The target was a DUF4406 domain-containing protein from Campylobacter, possibly a single domain of the full protein. Its site spanned helices, strands and loops, with a hydrophobic center bordered by charged side chains.

Target sequence: MKKTMRLVYVASPYASISVAKDENQRRFYAKKIAVSACKKVVEAGYEPISPVLAFSDVFDEKTDREKVMKACLELLSNCSYIYFANSVYSKNSAGMKMEKRYARELGITELEFEQKKDEKWNE

Starting design, a 64-residue minibinder: SLAEFLREILKRLEKGQSDKEGKELAKQAKDILKNMDPSSPEFAIEAARFYVRFQLFIDELEKR

This is the structural model for those sequences.
Amino acid sequence: MKKTMRLVYVASPYASISVAKDENQRRFYAKKIAVSACKKVVEAGYEPISPVLAFSDVFDEKTDREKVMKACLELLSNCSYIYFANSVYSKNSAGMKMEKRYARELGITELEFEQKKDEKWNE
Amino acid sequence: SLAEFLREILKRLEKGQSDKEGKELAKQAKDILKNMDPSSPEFAIEAARFYVRFQLFIDELEKR
Repeated sequence: MKKTMRLVYVASPYASISVAKDENQRRFYAKKIAVSACKKVVEAGYEPISPVLAFSDVFDEKTDREKVMKACLELLSNCSYIYFANSVYSKNSAGMKMEKRYARELGITELEFEQKKDEKWNE
Repeated sequence: SLAEFLREILKRLEKGQSDKEGKELAKQAKDILKNMDPSSPEFAIEAARFYVRFQLFIDELEKR
């Protein structure tokens, strides 16, 4: 699979979602953030792929962390672009910092979209 | 597993869907399960692409 010119890796927070009370709530919030980011990618004319949406119902984050990290890197290596979700939880996301470092090493282009003026603290 | 989760989604789509987009999603899931080795990297990538489309579809249904 070599030519996926419009495929965009959507990096979004999971573990850094500090308002989540338990893992079920964290997954719910993480999915909502990821869906919102994926919609922006679609509106821009690209195809999003999201590790949060793909893996959060399949892998247990607390016991499968290394498997998840490895799977995420494989997805990223198959994408032409990376997009970082604009969320208040993104700044403290260790996962997103790691994804940014790997994207730079792989030469993957970061997409930036025009930010909405109504962007706020809340979702 | 990815394959088991994909089969569960397919069941849900076939049970409750009558619109064109839901049918296209079901066809995509069937094609992935039928044509690809579940242990292959290609399967994982195609399943991940499908999951995004499915989640966006569900999000749109919730608006109605």

All structures and binding outcomes here were predicted by a model, and experiments might show something different.

The binder's third helix lay across target Ile49, Leu53, Ala54 and Leu75, with its far end reaching target Lys32 and Lys39. Its first helix met the target loop bearing Asp57 and Val58. Each candidate was made by editing the best design so far, and every edited residue belonged to the binder.

The first candidate combined Leu2→Tyr, Phe5→Lys and Glu42→Leu. In the first helix, Leu2 had rested on target Val58 and Phe5 on target Asp57 and Val58, while Glu42, in the third, had no steady partner. It came out far behind the start in the prediction. The model could not place it reliably, which left the cause unresolved.

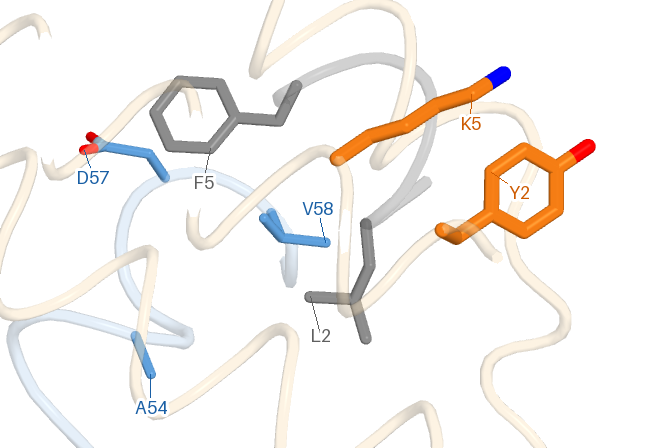
Leu2→Tyr and Phe5→Lys overlaid on the earlier pose near target Asp57 and Val58, with old side chains gray, new ones orange and target residues blue. Throughout, dashed lines are the polar contacts of just the one model drawn; the description keeps to bonds found in a majority of the models.

Ser1→Asp and Lys63→Gly altered both ends of the binder, where Ser1 had grazed target Val58 and Lys63 had sat near the like-charged target Lys39. The prediction was about level, and neither edit was kept. Asp1 still grazed the same valine. Relief of the repulsion may have been offset by binder Glu62 losing its salt bridge to target Lys32.

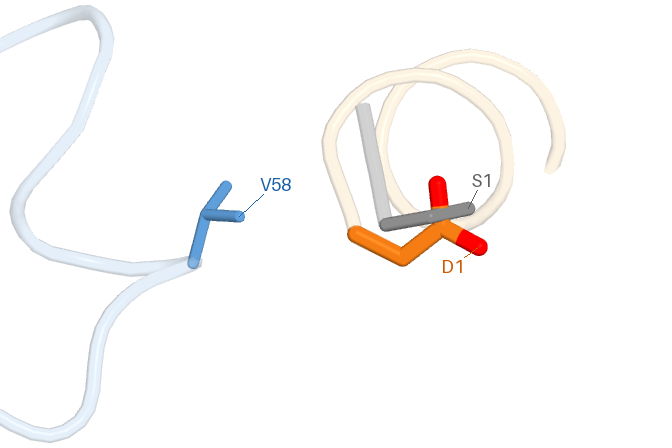
Ser1→Asp beside target Val58.

Ala48→Phe, Arg49→Phe, Tyr51→Ile and Asp59→Gln all fell in the third helix. Ala48 had touched target Ile49 and Leu75, Tyr51 had touched target Ala54, and Arg49 and Asp59 had formed salt bridges with target Glu47 and Lys39, respectively. This candidate fell far behind in the prediction, without a dependable binding position. Crowding and lost charge pairing were both plausible causes.

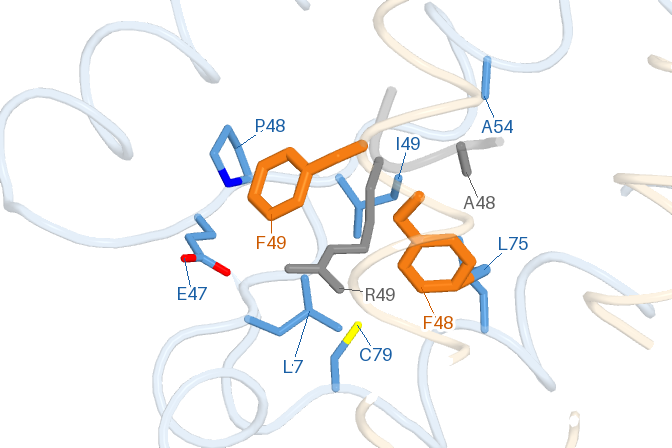
Ala48→Phe and Arg49→Phe near target Glu47, Ile49 and Leu75.

Phe5→Trp enlarged the ring lying on target Asp57 and Val58, while Lys63→Asp reversed the charge near target Lys39. Predicted binding hardly moved, so the start remained the best design so far. Trp5 kept the same partners and Asp63 only brushed the lysine, suggesting that neither offered much new attraction.

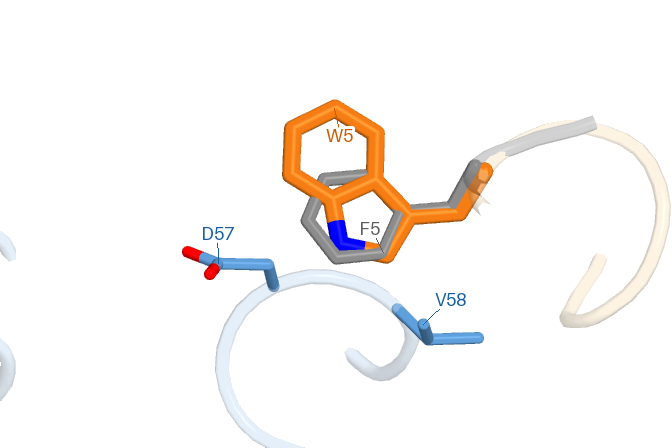
Phe5→Trp beside target Asp57 and Val58.

The next candidate carried Glu42→Leu, Ala48→Ile, Arg49→Phe and Tyr51→Gln. Glu42 had lacked a steady contact, but the other residues together had covered target Glu47, Ile49, Ala54 and Leu75. The prediction put it far behind and gave no trustworthy arrangement of the complex. Branched isoleucine may have fitted poorly in alanine's place, though no edit could be singled out.

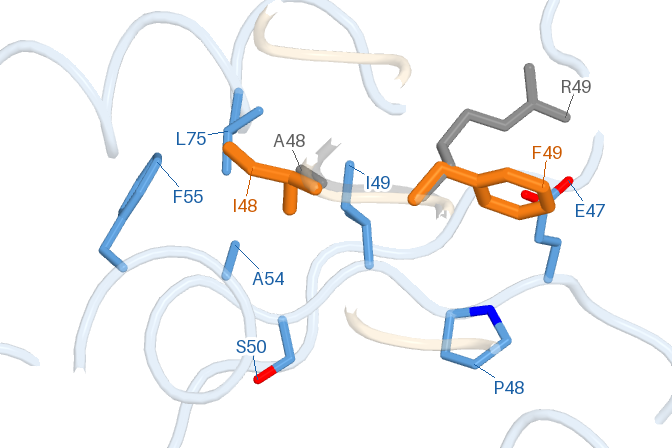
Arg49→Phe and Ala48→Ile overlaid on the earlier pose near target Glu47, Ile49 and Leu75.

Tyr51→Met and Gln55→Glu changed the middle of the third helix, where tyrosine had leaned on target Ala54 and glutamine on target Leu53. The pair came out ahead in the prediction and was carried forward. Both contacts survived, and Glu55 added a salt bridge to target Lys31. That attraction probably outweighed the nearness of acidic target Asp57, although the flexible methionine may also have helped.

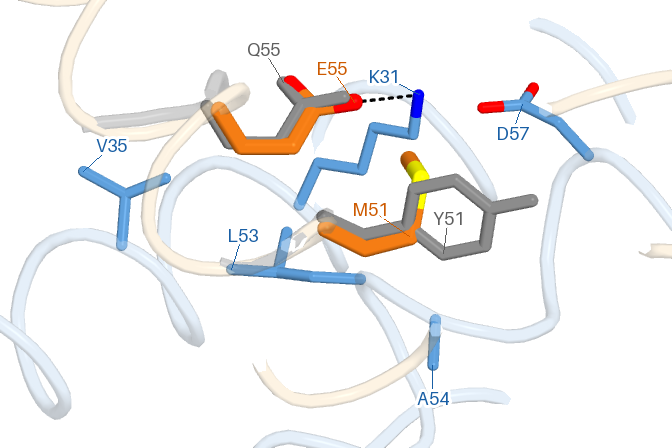
Gln55→Glu and Tyr51→Met near target Lys31, Leu53, Ala54 and Asp57.

Ser1→Leu and Arg49→Ser replaced a serine that skimmed target Val58 and the arginine paired with target Glu47. In the prediction, the candidate landed far behind the best design so far. Leu1 settled against target Val58 and Phe59, while Ser49 made a hydrogen bond in place of the salt bridge. Serine probably supplied too little, having neither a charge nor much nonpolar surface.

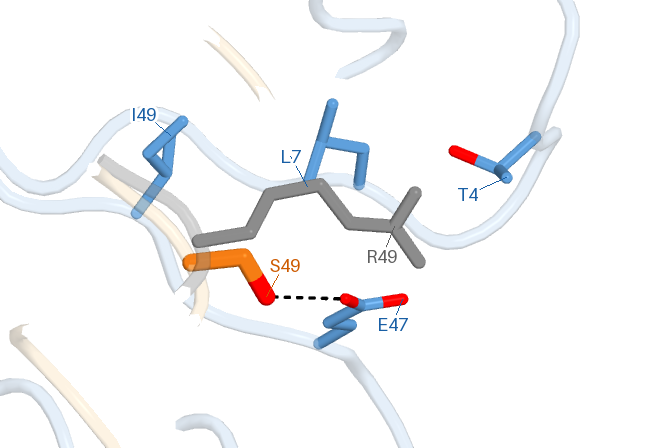
Arg49→Ser near target Leu7, Glu47 and Ile49.

Leu2→Met and Leu56→Ile exchanged one hydrophobic shape for another. Leu2 had contacted target Val58, and Leu56, in the third helix, target Val35 and Lys39. This candidate moved ahead in the prediction, and both edits were kept. Met2 now also reached target Ala54 and Phe55, whereas Ile56 held only the lysine. Methionine's longer reach was a likely benefit, though it was not tested alone.

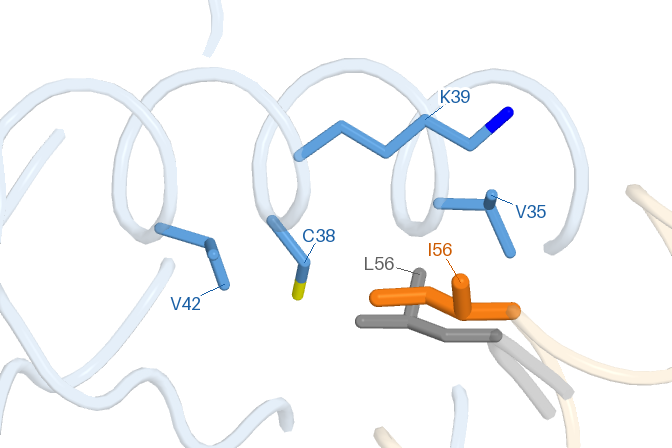
Leu56→Ile near target Val35, Cys38 and Lys39.

Ala48→Trp and Glu55→Trp put large rings where alanine had met target Ile49 and Leu75, and glutamate target Lys31 and Leu53. The result came out behind in the prediction. Trp48 gained target Ala54 and Phe55, but binder Met2 lost that phenylalanine, and Trp55 could form no salt bridge. The added bulk apparently did not repay the interactions lost.

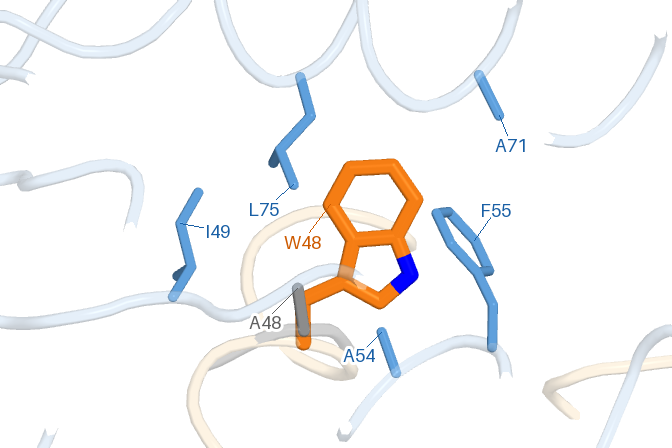
Ala48→Trp among target Ile49, Ala54, Phe55 and Leu75.

Phe50→Tyr, at a third-helix position with no regular target contact, accompanied Glu55→Ile, at the salt bridge to target Lys31. The prediction left this candidate far behind. Tyr50 stayed unengaged and Ile55 touched only target Leu53, while binder Asp59 and Glu62 lost their bridges to target Lys32. Weaker charge pairing along this edge was a likely explanation.

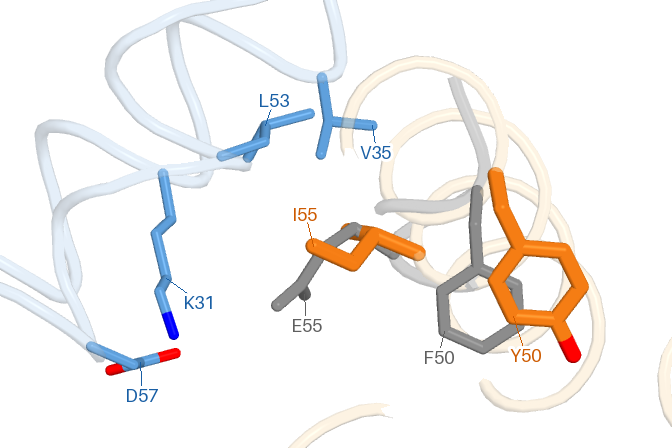
Glu55→Ile and Phe50→Tyr, with target Lys31, Leu53 and Asp57.

Another candidate joined Ser1→Thr, Phe5→Val, Arg49→Lys and Asp59→Leu. Ser1 and Phe5 had bordered target Val58, Arg49 had paired with target Glu47, and Asp59 with target Lys32 and Lys39. It finished behind in the prediction. Lys49 preserved its salt bridge, but Val5 no longer reached target Val58, and Leu59 kept only a contact with target Val35. Either loss could have mattered.

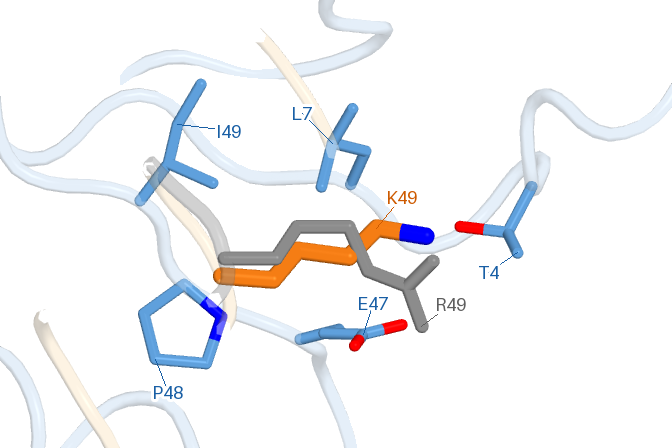
Arg49→Lys near target Leu7, Glu47 and Ile49.

Met2→His, Arg49→Ala, Val52→Phe and Lys63→Gln came next. Met2 had touched target Ala54, Phe55 and Val58, Arg49 target Glu47 and Ile49, and Val52 target Cys38, Pro48 and Ile49, while Lys63 lay near target Lys39. The candidate dropped far behind in the prediction, and its placement was uncertain. Phenylalanine may have overfilled valine's space, but the other edits clouded that reading.

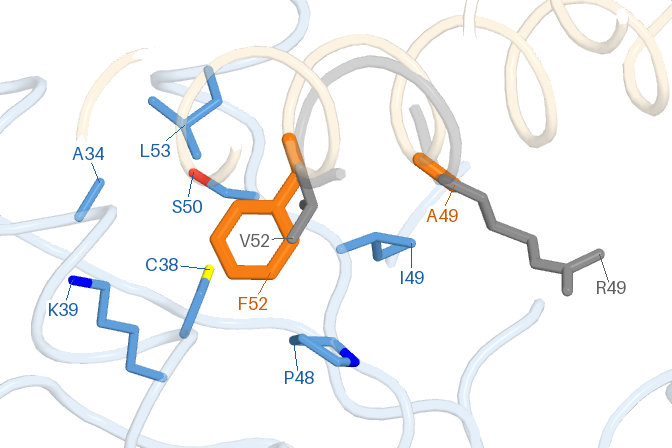
Val52→Phe and Arg49→Ala overlaid on the earlier pose near target Cys38, Pro48 and Ile49.

Glu46→Gln, Arg49→Leu and Arg64→Gln each removed a charge. Only Arg49 had engaged the target steadily, through its salt bridge and neighboring packing. The candidate came out ahead in the prediction and became the best design so far. Leu49 lay against target Leu7 and Ile49, Gln46 brushed target Met1, and terminal Gln64 stayed free. Hydrophobic packing on the strands seemed able to replace the salt bridge, although the glutamines may have contributed.

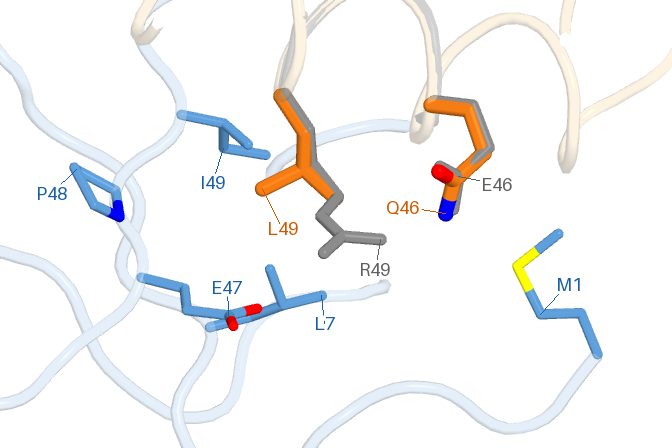
Arg49→Leu and Glu46→Gln near target Met1, Leu7, Glu47 and Ile49.

Ile45→Thr and Glu60→Tyr lay toward opposite ends of the third helix. Ile45 had rested on target Leu75 and Asn78, and Glu60 had bridged to target Lys39. The candidate ran about even in the prediction and was not kept. Tyr60 lost the bridge, but Thr45 hydrogen-bonded to the asparagine and binder Pro41 met target Glu74, perhaps in compensation.

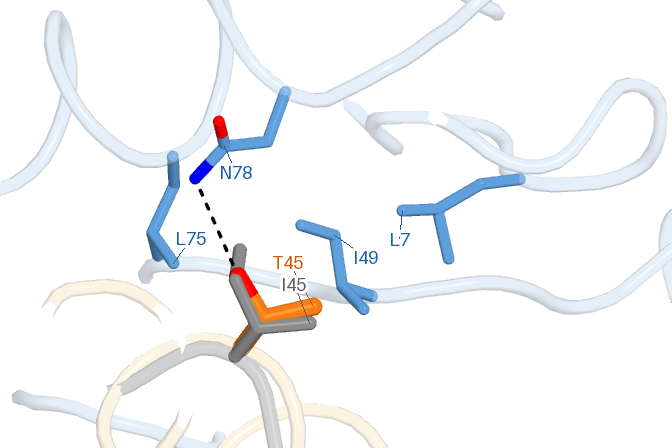
Ile45→Thr near target Leu75 and Asn78.

Met2→Asn and Glu55→Ile replaced the methionine on target Ala54 and Val58 and the glutamate paired with target Lys31. Together they came out far behind in the prediction, with no reliable docking arrangement. A short polar residue facing a nonpolar patch and a nonpolar one facing a lysine were probably both poor matches.

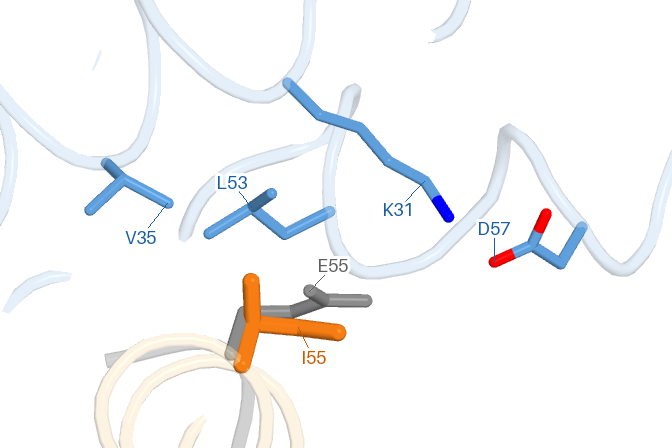
Glu55→Ile near target Lys31, Leu53 and Asp57.

Gln46→Val and Glu60→Val changed a glancing contact with target Met1 and the salt bridge with target Lys39. The prediction placed this pair far behind. Val46 had no steady partner, Val60 scarcely reached the lysine, and binder Met2 lost target Ala54 and Val58. The broken bridge alone did not explain so large a drop, since the Tyr60 candidate had lost it too and stayed level.

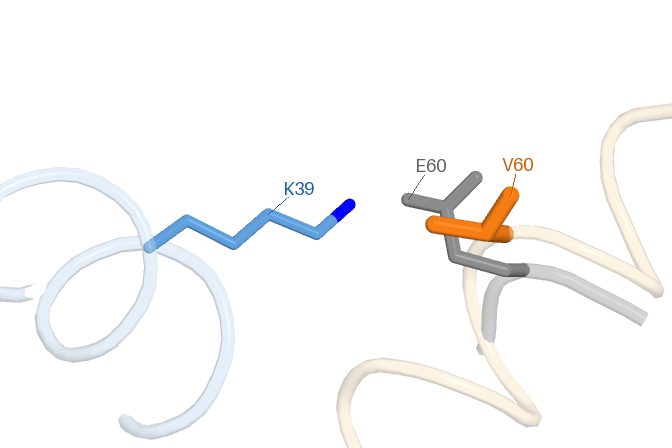
Glu60→Val beside target Lys39.

Phe5→Arg, Met36→Tyr, Pro41→Ile and Ala44→Leu were tried together. Phe5 had covered target Asp57 and Val58, and Met36 had been unengaged in a loop. Early in the third helix, Pro41 and Ala44 had only grazed target Glu74 and Leu75, respectively. The candidate pulled ahead in the prediction, and all its edits were retained.

Arg5 kept the loop contacts and added a salt bridge to target Asp57, despite the nearby positive charge of target Lys31. Ile41 pressed against target Glu74, Leu44 reached target Phe55, Ala71 and Leu75, and Tyr36 remained unengaged. Both the charge pair and the wider hydrophobic coverage could have helped.

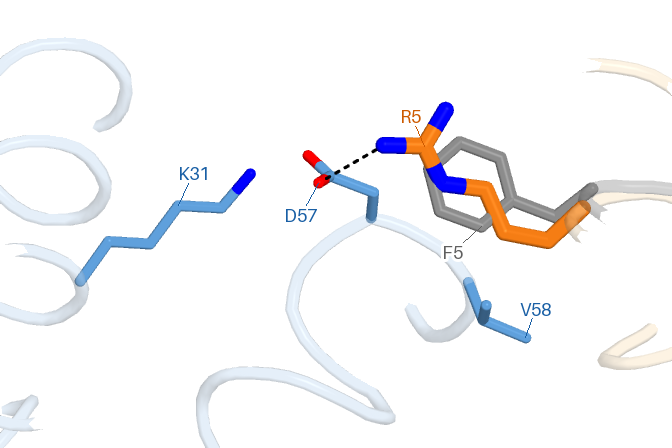
Phe5→Arg near target Lys31, Asp57 and Val58.

Ile45→Glu, Leu49→Tyr and Ile56→Val altered aliphatic side chains along the third helix. Ile45 had touched target Asn78, Leu49 target Leu7, Glu47 and Ile49, and Ile56 target Lys39. This candidate ended far behind in the prediction. Glu45 and Val56 kept their partners, but Tyr49 contacted only target Glu47 and Pro48. Leaving the hydrophobic strand residues may have been costly, as may the new charge at binder position 45.

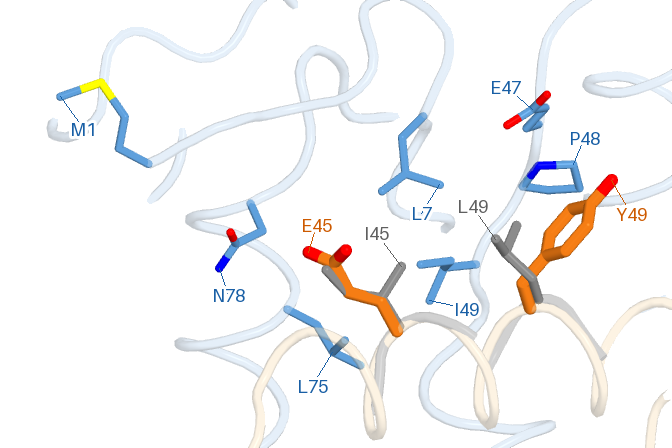
Leu49→Tyr and Ile45→Glu near target Leu7, Glu47, Pro48 and Asn78.

Glu55→Arg reversed the charge paired with target Lys31, and Glu60→Asp shortened the acid paired with target Lys39. The candidate came out behind in the prediction. Asp60 held its salt bridge, whereas Arg55, still resting on target Leu53, brought a positive charge close to target Lys31. Trading attraction for repulsion was the likelier cause.

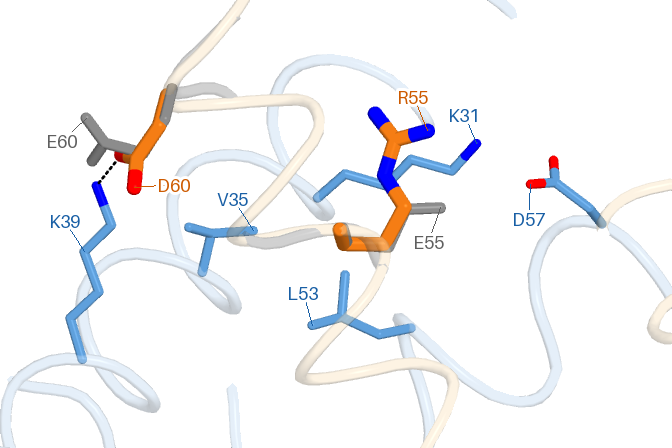
Glu55→Arg and Glu60→Asp near target Lys31, Lys39 and Leu53.

The best design overall was the candidate that introduced Phe5→Arg, Met36→Tyr, Pro41→Ile and Ala44→Leu. It inherited Tyr51→Met, Gln55→Glu, Leu2→Met, Leu56→Ile, Glu46→Gln, Arg49→Leu and Arg64→Gln. It came out far ahead of the start in the prediction, with a confidently modelled interface.

Final sequence: SMAERLREILKRLEKGQSDKEGKELAKQAKDILKNYDPSSIEFLIQAALFMVRFEIFIDELEKQ

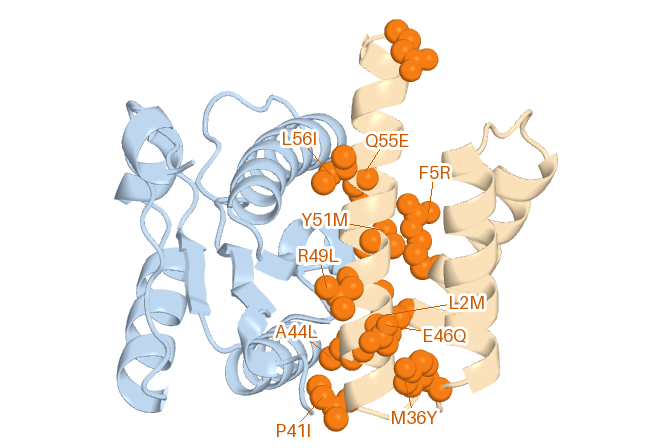
The whole final complex, with the target pale blue, the binder pale orange and side chains that differ from the start as orange spheres.

Against this target, the predictions favored a helix with a nonpolar face of small and medium side chains. On the binder, Ala48 and Val52 sat at the center around target Ile49. Leu49 covered the target's strands, Met51 met target Leu53 and Ala54, and Ile41, Leu44 and Ile45 extended the face along the target helix from Ala71 to Asn78. From the binder's first helix, flexible Met2 reached target Ala54, Phe55 and Val58, and Arg5 combined packing with a salt bridge to target Asp57.

Beside that face, the predictions favored acids opposite the target's lysines, most consistently binder Glu55 against target Lys31, with binder Asp59, Glu60 and Glu62 facing target Lys32 and Lys39. They disfavored candidates with bulkier residues at binder positions 48 or 52, tiny or aromatic ones at 49, polar ones at 2, or loss of the acid at 55 or 59. Because edits always came in groups, each of these preferences remained an inference.